# Mutating a nanobody against a deazaflavin-dependent oxidoreductase

The target is a nitroreductase family deazaflavin-dependent oxidoreductase from Chloroflexota.

Target sequence: MTDEIGEQLAGWGIAVRIETRGRVSGRPVAVAVGFIEESDGSLLVAAGDPNAGWARNLEADPGCRVTVGDRSWDAVAEPLDGREAARAVTGLILRYGTPAERLGRGPAFRLHPAGDGEVESGHESGV

Starting nanobody, numbered sequentially: QVQLQESGGGLVQAGGSLRLSCKASGIIFRRYFMTWYRQAPGKERELVALITIEGKIYTVDSVKGRFTISRDNVQNTVYLEMNNLKPEDTAVYYCNALVVMIGLQYWGQGTQVTVSS

A model of the two together, with the target as the first chain:
């Protein structure tokens, strides 16, 4: 969702706002989608359409900025496959509802927080 | 075929109350987020209130404390109780059913609310 309801849902923390880099334009493209928060702080998301622009952007460049409520952070997308993708889609349907005819047709991702992980894993001492 | 039918609009004096209803058919109602929007003359359509499938309620700040959304999953109906109405609440009010996962929305035809000063 790229409209007013998507922005409001993200502001309420019901959806995650994902800002991706456009794979053709190189410019930021923002959408709001449903999410499941995992115990490690990562988010599970799924596209309802295999050709969803935001999902194709993440396949080309996995870096993104995410916003839930009043908090924002950088993240890195990991494509999900098999059982993990099925679990993510099932959880999203349970939380958000959906008509059955559109279930699980697009890619799913885990969005790993990148700010703390990149700092902690890479260059905390390399000033 | 999905149909959302709003009712309960009308003319009311400032400080008054109205209750809007929206009856849904052609969907499994309990599985949808339900939303009220409004559109004042010359303005963009704006979200007013939302209720989740679990029944959690969200309202925008401009109407918080005055408007209450609710749902009846037996009657397939969503309501907007509007209290302490102000002239700036004058708008066409639209019912909306939302499929968050794919961004699909179904819209009602709207019902006019006019608040006189």
């Amino acid at each position: 969702m790229t409209d007013e309801i998507g922005e409001q849902l993200a502001g309420w923390g019901i959806a995650v706002r994902i800002e991706t880099r456009g794979r053709v334009s190189g410019r930021p493209v923002a959408v709001a989608v449903g999410f499941i928060e995992e115990s490690d702080g990562s988010l599970l998301v799924a596209a309802g359409d295999p050709n969803a622009g935001w999902a194709r952007n993440l396949e080309a460049d996995p870096g993104c900025r995410v916003t839930v409520g009043d908090r924002s952070w950088d993240a890195v997308a990991e494509p999900l496959d098999g059982r993990e993708a099925a679990r993510a889609v099932t959880g999203l349907i349970l939380r958000y509802g959906t008509p059955a005819e559109r279930l699980g047709r697009g890619p799913a991702f885990r969005l790993h927080p990148a700010g703390d992980g990149e700092v902690e894993s890479g260059h905390e001492s390399g000033v | 075929q999905v149909q959302l039918q709003e009712s309960g609009g009308g003319l009311v004096q400032a400080g008054g109350s109205l209750r809007l209803s929206c009856k849904a058919s052609g969907i499994i109602f309990r599985r949808y987020f339900m939303t009220w929007y409004r559109q004042a003359p010359g303005k963009e359509r704006e979200l007013v209130a939302l209720i989740t499938i679990e029944g959690k309620i969200y309202t925008v700040d401009s109407v918080k404390g005055r408007f209450t959304i609710s749902r009846d999953n037996v009657q397939n109906t969503v309501y907007l109780e509007m209290n302490n109405l102000k002239p700036e609440d004058t708008a066409v009010y639209y019912c909306n059913a939302l499929v968050v996962m794919i961004g699909l929305q179904y819209w009602g035809q709207g019902t006019q609310v006019t608040v006189s000063s």

Every structure and binding outcome here is computed, and none has been measured.

## Step 1: R31K + Y58W

With the starting design as the reference, what do lysine in CDR1 and tryptophan in CDR2 do?

Result: Predicted affinity falls, so neither is kept. Lys31 stays peripheral, and Trp58 meets target Trp12 and Ile14 as tyrosine does. Binder Leu50 loses its contact with Trp12, perhaps crowded by the larger ring.

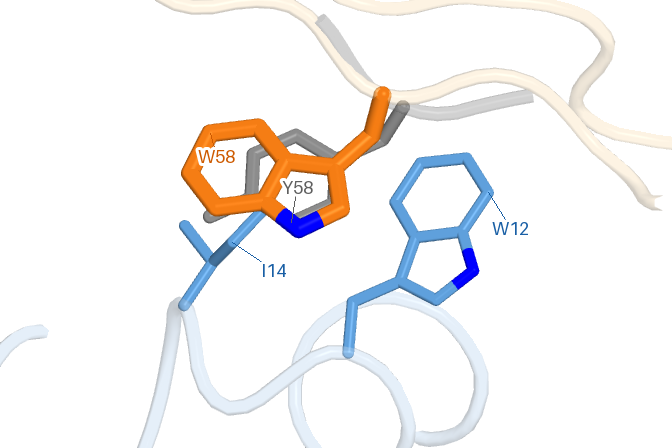
Y58W beside target Trp12 and Ile14, with the old side chain gray, the new one orange and target residues blue. Dashes in these pictures mark polar contacts in a single prediction; the description keeps to bonds found in a majority of the models.

## Step 2: R31N + G103N

How does the binder fare with new asparagines in CDR1 and CDR3?

Result: It is predicted to bind more tightly and becomes the reference. Asn31, like arginine, skims target Tyr96, Gly97 and Thr98, while position 103 trades a faint contact with target Met1 for one with Asp3. These contacts do not explain the gain.

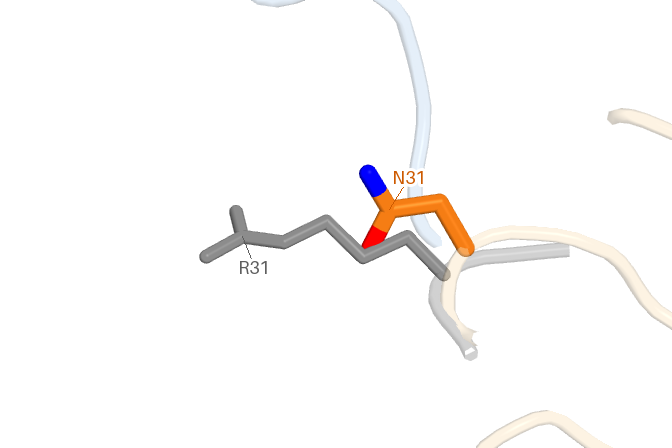
R31N, with no target residue near enough to draw.

## Step 3: F33L + I102T

What follows from leucine in CDR1 and threonine in CDR3?

Result: Computed binding goes down sharply, and both are discarded. Binder Phe33 rests against target Ile14 and Tyr96, whereas leucine only grazes Ile14. Thr102 gives up isoleucine's packing against target Pro99 and Arg102. Lost nonpolar surface at either site could be responsible.

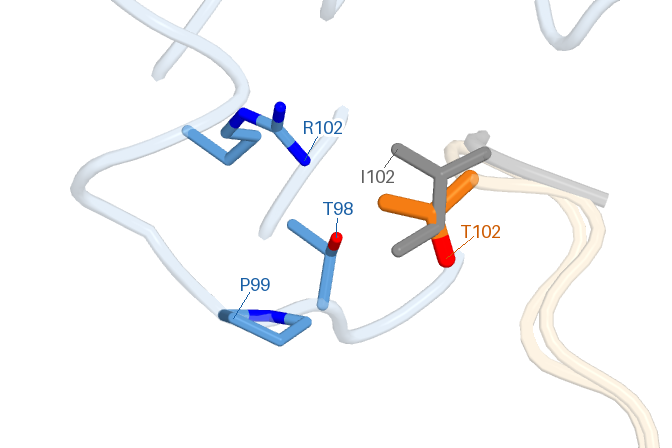
I102T with target Thr98, Pro99 and Arg102.

## Step 4: N31F + E54D

Do an aromatic ring in CDR1 and a shorter acid in CDR2 matter?

Result: Predicted affinity is about the same, and the reference stands. Phe31 still only brushes target Tyr96 to Thr98. Asp54 loses glutamate's marginal contact with target Leu94 and Arg95, which apparently contributes little.

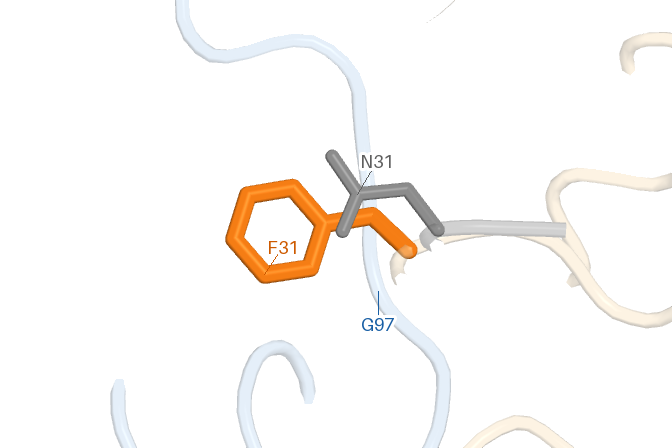
N31F near target Gly97.

## Step 5: I53M + Y58I

How do methionine and isoleucine perform in CDR2?

Result: The modelled interface deteriorates badly, so both are dropped. Met53 loses isoleucine's packing on target Arg95 and Tyr96, and position 58 exchanges target Ile14 for Gln8. The binder shifts, separating its Leu47 and Val60 from target Trp12, and new contacts elsewhere evidently fail to compensate.

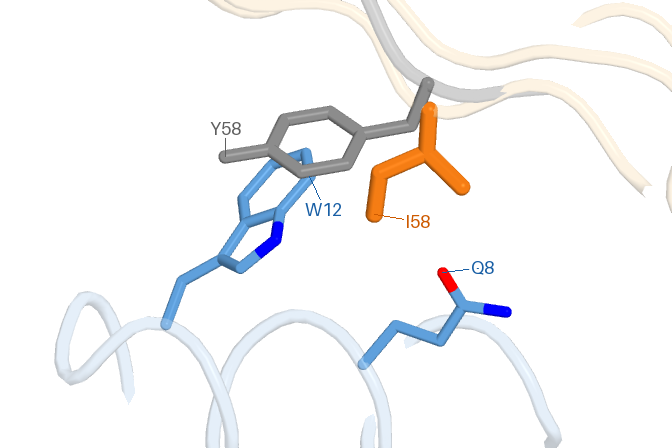
Y58I with target Gln8 and Trp12, the old binder overlaid on the new pose.

## Step 6: L50M + Y58V

What if CDR2 takes a flexible methionine and a small valine?

Result: The design is predicted to bind more weakly and is set aside. Position 50 moves from target Trp12 to Leu9, while Val58 retains Trp12 but misses Ile14. Binder Val60 also leaves Trp12, suggesting poorer coverage of that ring.

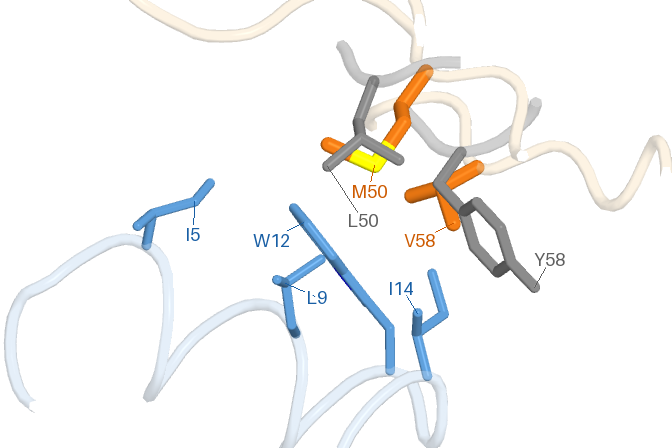
L50M + Y58V with target Ile5, Leu9, Trp12 and Ile14.

## Step 7: I53S + V100L

What comes of serine in CDR2 with leucine in CDR3?

Result: Predicted affinity falls steeply, leaving the reference unchanged. Leu100 trades target Leu9 for Ile14, Ala15 and Gly34, adding a backbone hydrogen bond to Gly34. However, Ser53 abandons target Arg95 and Tyr96, and binder Leu50 loses target Trp12. These losses may outweigh the additions.

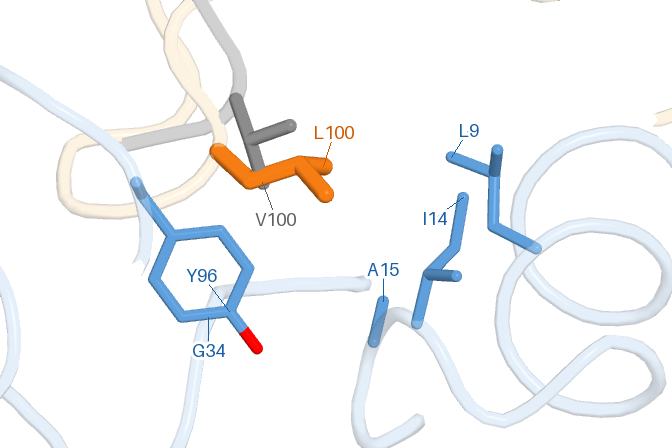
V100L among target Leu9, Ile14, Ala15, Gly34 and Tyr96.

## Step 8: Q105N

Does shortening a CDR3 amide by one carbon make a difference?

Result: The mutation is predicted to be harmful and is not kept. Gln105 lightly touches target Asp3 and Ile5, which asparagine seems too short to reach. Other contacts rearrange too, with binder Tyr37 replacing Leu47 against Ile5, so the cause may be indirect.

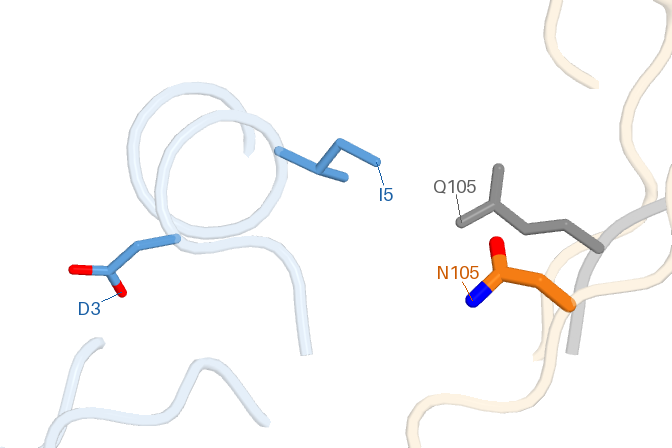
Q105N with target Asp3 and Ile5.

## Step 9: Y58W + V99I

What is the effect of larger side chains in CDR2 and CDR3?

Result: Computed binding drops a long way, and the reference holds. Ile99 extends valine's contact with target Thr98 to Gly97 and Pro99. Yet Trp58 loses target Ile14 and binder Val60 loses target Trp12, plausibly the more costly changes.

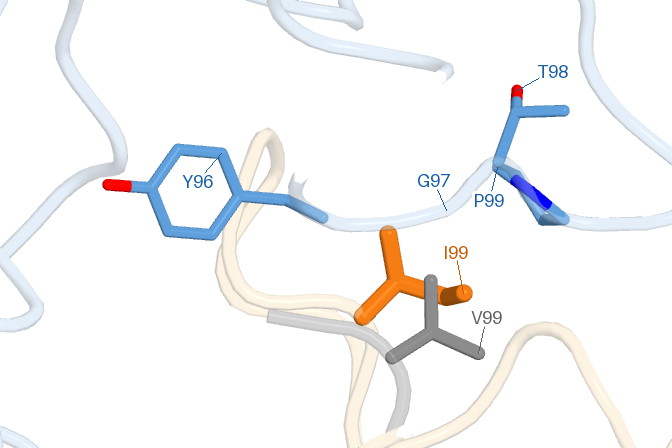
V99I beside target Tyr96, Gly97, Thr98 and Pro99.

## Step 10: L50S + Y58W

How does the same tryptophan fare beside a small, polar CDR2 neighbour?

Result: Much weaker binding is predicted, so the pair is rejected. Ser50 replaces packing on target Trp12 with a hydrogen bond to Gln8. The pose shifts, taking position 58 off target Ile14 and binder Phe33 off both Ile14 and Tyr96. The polar bond appears a poor substitute for this hydrophobic fit.

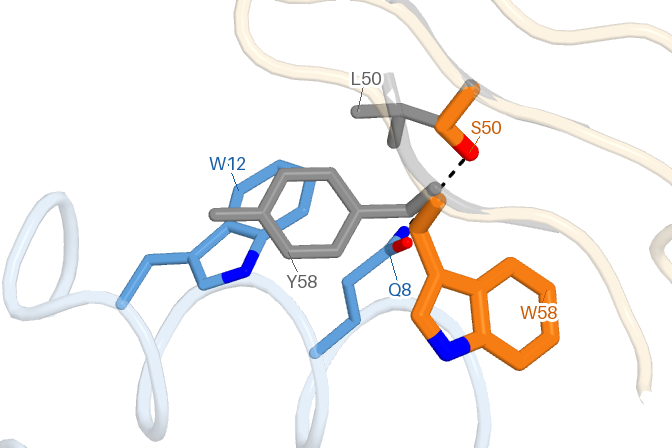
L50S + Y58W with target Gln8 and Trp12, the old binder overlaid on the new pose.

## Step 11: L98R + N103R

What do two arginines do in CDR3?

Result: Predicted affinity falls, and neither carries forward. Arg98 lies more closely against target Ile5 than leucine does, possibly placing charge in nonpolar surroundings. Arg103 grazes target Met1 instead of Asp3, and neither arginine finds a salt bridge. Binder Val60 also loses target Trp12.

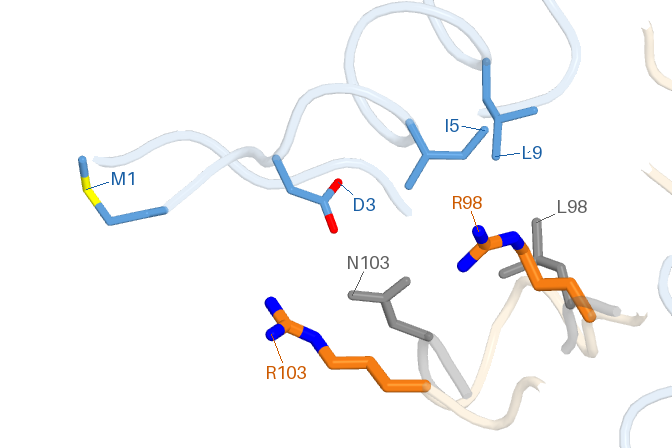
L98R + N103R with target Met1, Asp3, Ile5 and Leu9.

## Step 12: V99H + M101L

How does CDR3 respond to histidine and leucine?

Result: The modelled interface improves, giving a new reference. His99 keeps valine's contact with target Thr98, adds Pro99 and hydrogen-bonds to the Gly97 and Thr98 backbone. Where methionine meets target Leu92, Leu101 also reaches Ile93, Tyr96 and Leu103. Binder Asn31 gains a hydrogen bond to the Thr98 backbone. Both polar pairing and fuller hydrophobic burial may contribute.

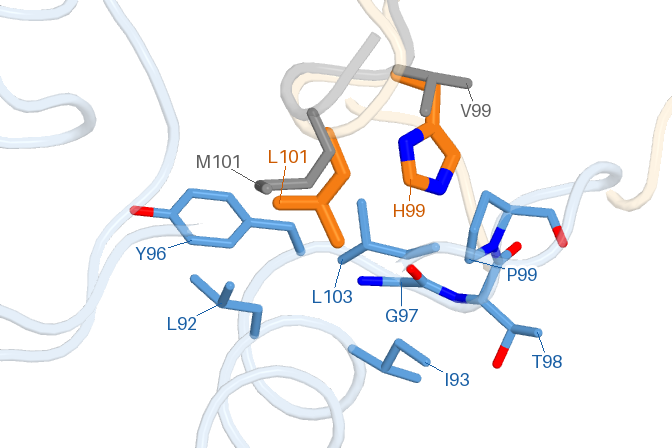
V99H + M101L with target Leu92, Ile93, Tyr96 to Pro99, and Leu103.

## Step 13: Y58L + L101H

What happens with leucine in CDR2 and another histidine in CDR3?

Result: Computed binding goes down heavily, and both are discarded. His101 makes a backbone hydrogen bond with target Gly34 but loses Ile93 and Leu103, which probably suit a nonpolar partner. Leu58 leaves target Ile14, and the binder shifts, parting its Phe33 from target Tyr96.

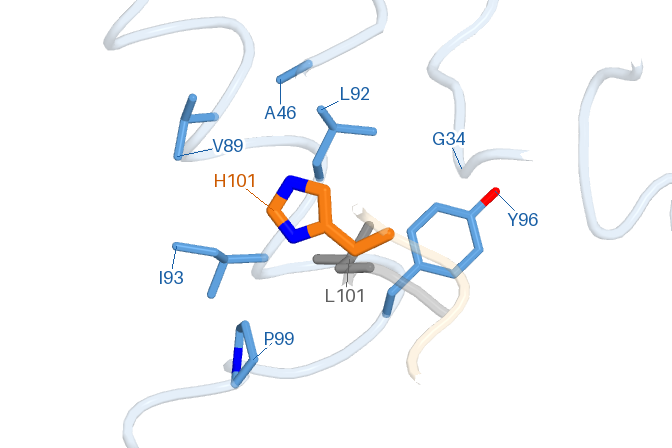
L101H among target Gly34, Ala46, Val89, Leu92, Ile93, Tyr96 and Pro99.

## Step 14: L104R

What does exchanging a CDR3 leucine for arginine do?

Result: Predicted affinity rises, and this design becomes the reference. Leu104 has no lasting contact with the target, whereas arginine forms a salt bridge with target Glu101. That charge pair likely explains the gain, despite binder His99 losing its hydrogen bond to target Thr98.

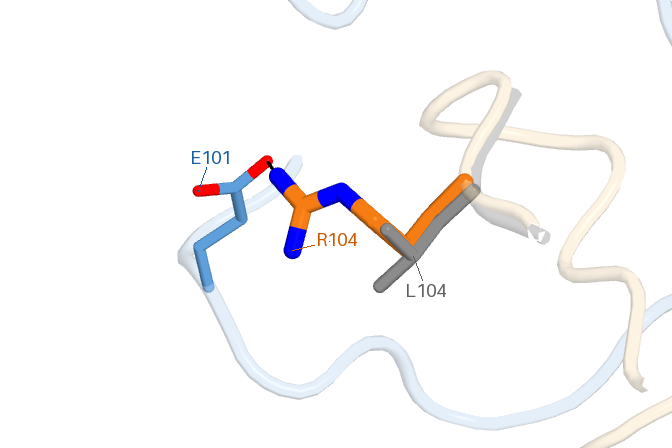
L104R with target Glu101.

## Step 15: Y58F + V100G

What if CDR2 sheds a hydroxyl and CDR3 a side chain?

Result: The pair is predicted to be very harmful and is dropped. Phe58 preserves tyrosine's contacts, but Gly100 swaps packing against target Met1 and Tyr96 for a backbone hydrogen bond to Tyr96. Binder Asn31 loses its hold on target Gly97 and Thr98, and binder Arg104 nears the like-charged target Arg102. Glycine may loosen the loop.

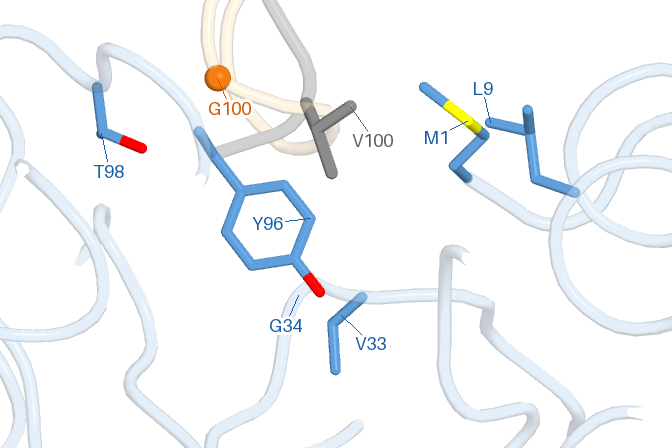
V100G with target Met1, Leu9, Val33, Gly34, Tyr96 and Thr98.

## Step 16: L101I

Does it matter where this CDR3 side chain branches?

Result: The isoleucine variant is predicted to bind more weakly, so leucine stays. Both touch target Leu92, Ile93, Tyr96 and Leu103, leaving the difference unexplained by contacts. Branching nearer the backbone may fit less comfortably.

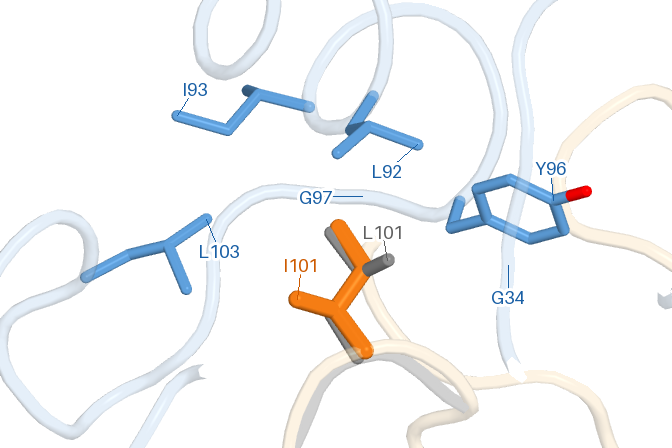
L101I among target Gly34, Leu92, Ile93, Tyr96, Gly97 and Leu103.

## Step 17: Y32G + L98I

How do glycine in CDR1 and isoleucine in CDR3 compare with the reference?

Result: The modelled interface deteriorates, and neither is kept. Ile98 firms up contact with target Ile5, while Gly32 loses tyrosine's light touch on target Ala100. Binder Asn31 and His99 lose interactions with target Gly97, and binder Ile53 leaves target Arg95. Tyr32 may help support these loops.

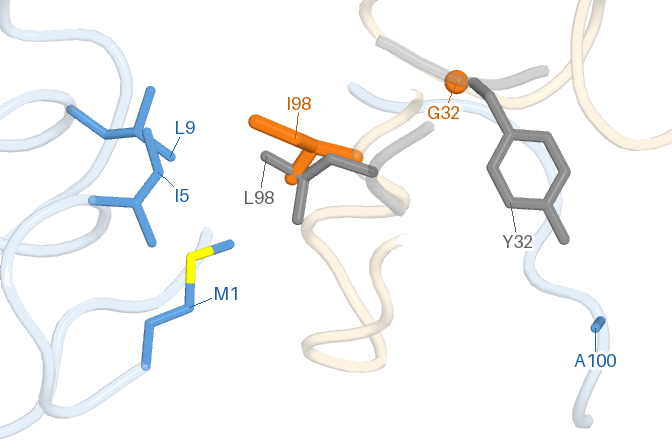
Y32G + L98I with target Met1, Ile5, Leu9 and Ala100.

## R31N + V99H + M101L + G103N + L104R

The best design combines steps 2, 12 and 14. Its interface is modelled with confidence, and it is predicted to bind far more tightly than the start.

Final sequence: QVQLQESGGGLVQAGGSLRLSCKASGIIFRNYFMTWYRQAPGKERELVALITIEGKIYTVDSVKGRFTISRDNVQNTVYLEMNNLKPEDTAVYYCNALHVLINRQYWGQGTQVTVSS

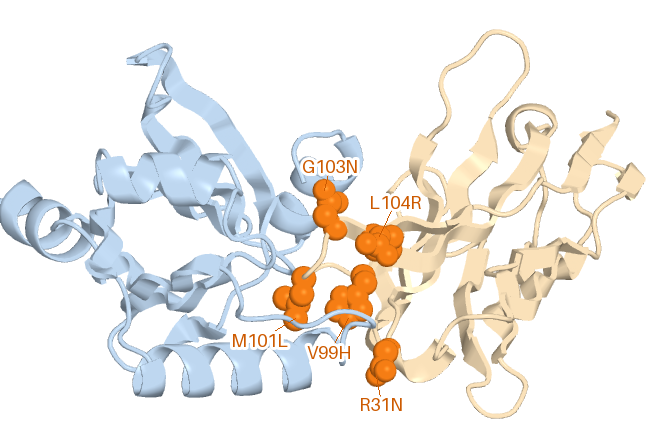
The final complex, with the target pale blue, the binder pale orange and side chains that differ from the start as orange spheres.

The predictions favor hydrophobic coverage of target Ile5, Trp12 and Ile14 by binder Phe33, Leu47, Leu50 and Tyr58. Every design replacing Tyr58 has lower predicted affinity, although each carries a second mutation. Around target Leu92 to Pro99, they favor aliphatic side chains on the binder: Ile53, Val100, Ile102 and Leu101, where even isoleucine does less well.

The favored polar groups have specific partners. Binder Asn31 and His99 hydrogen-bond to the target backbone at Thr98 and Gly97, and binder Arg104 pairs with target Glu101, the only gain traced to a single mutation.

The predictions argue against shortening binder Gln105. Less directly, since these changes come in pairs, they also disfavor adding unpartnered charges and replacing packing residues with glycine or small polar side chains, even when a new hydrogen bond appears.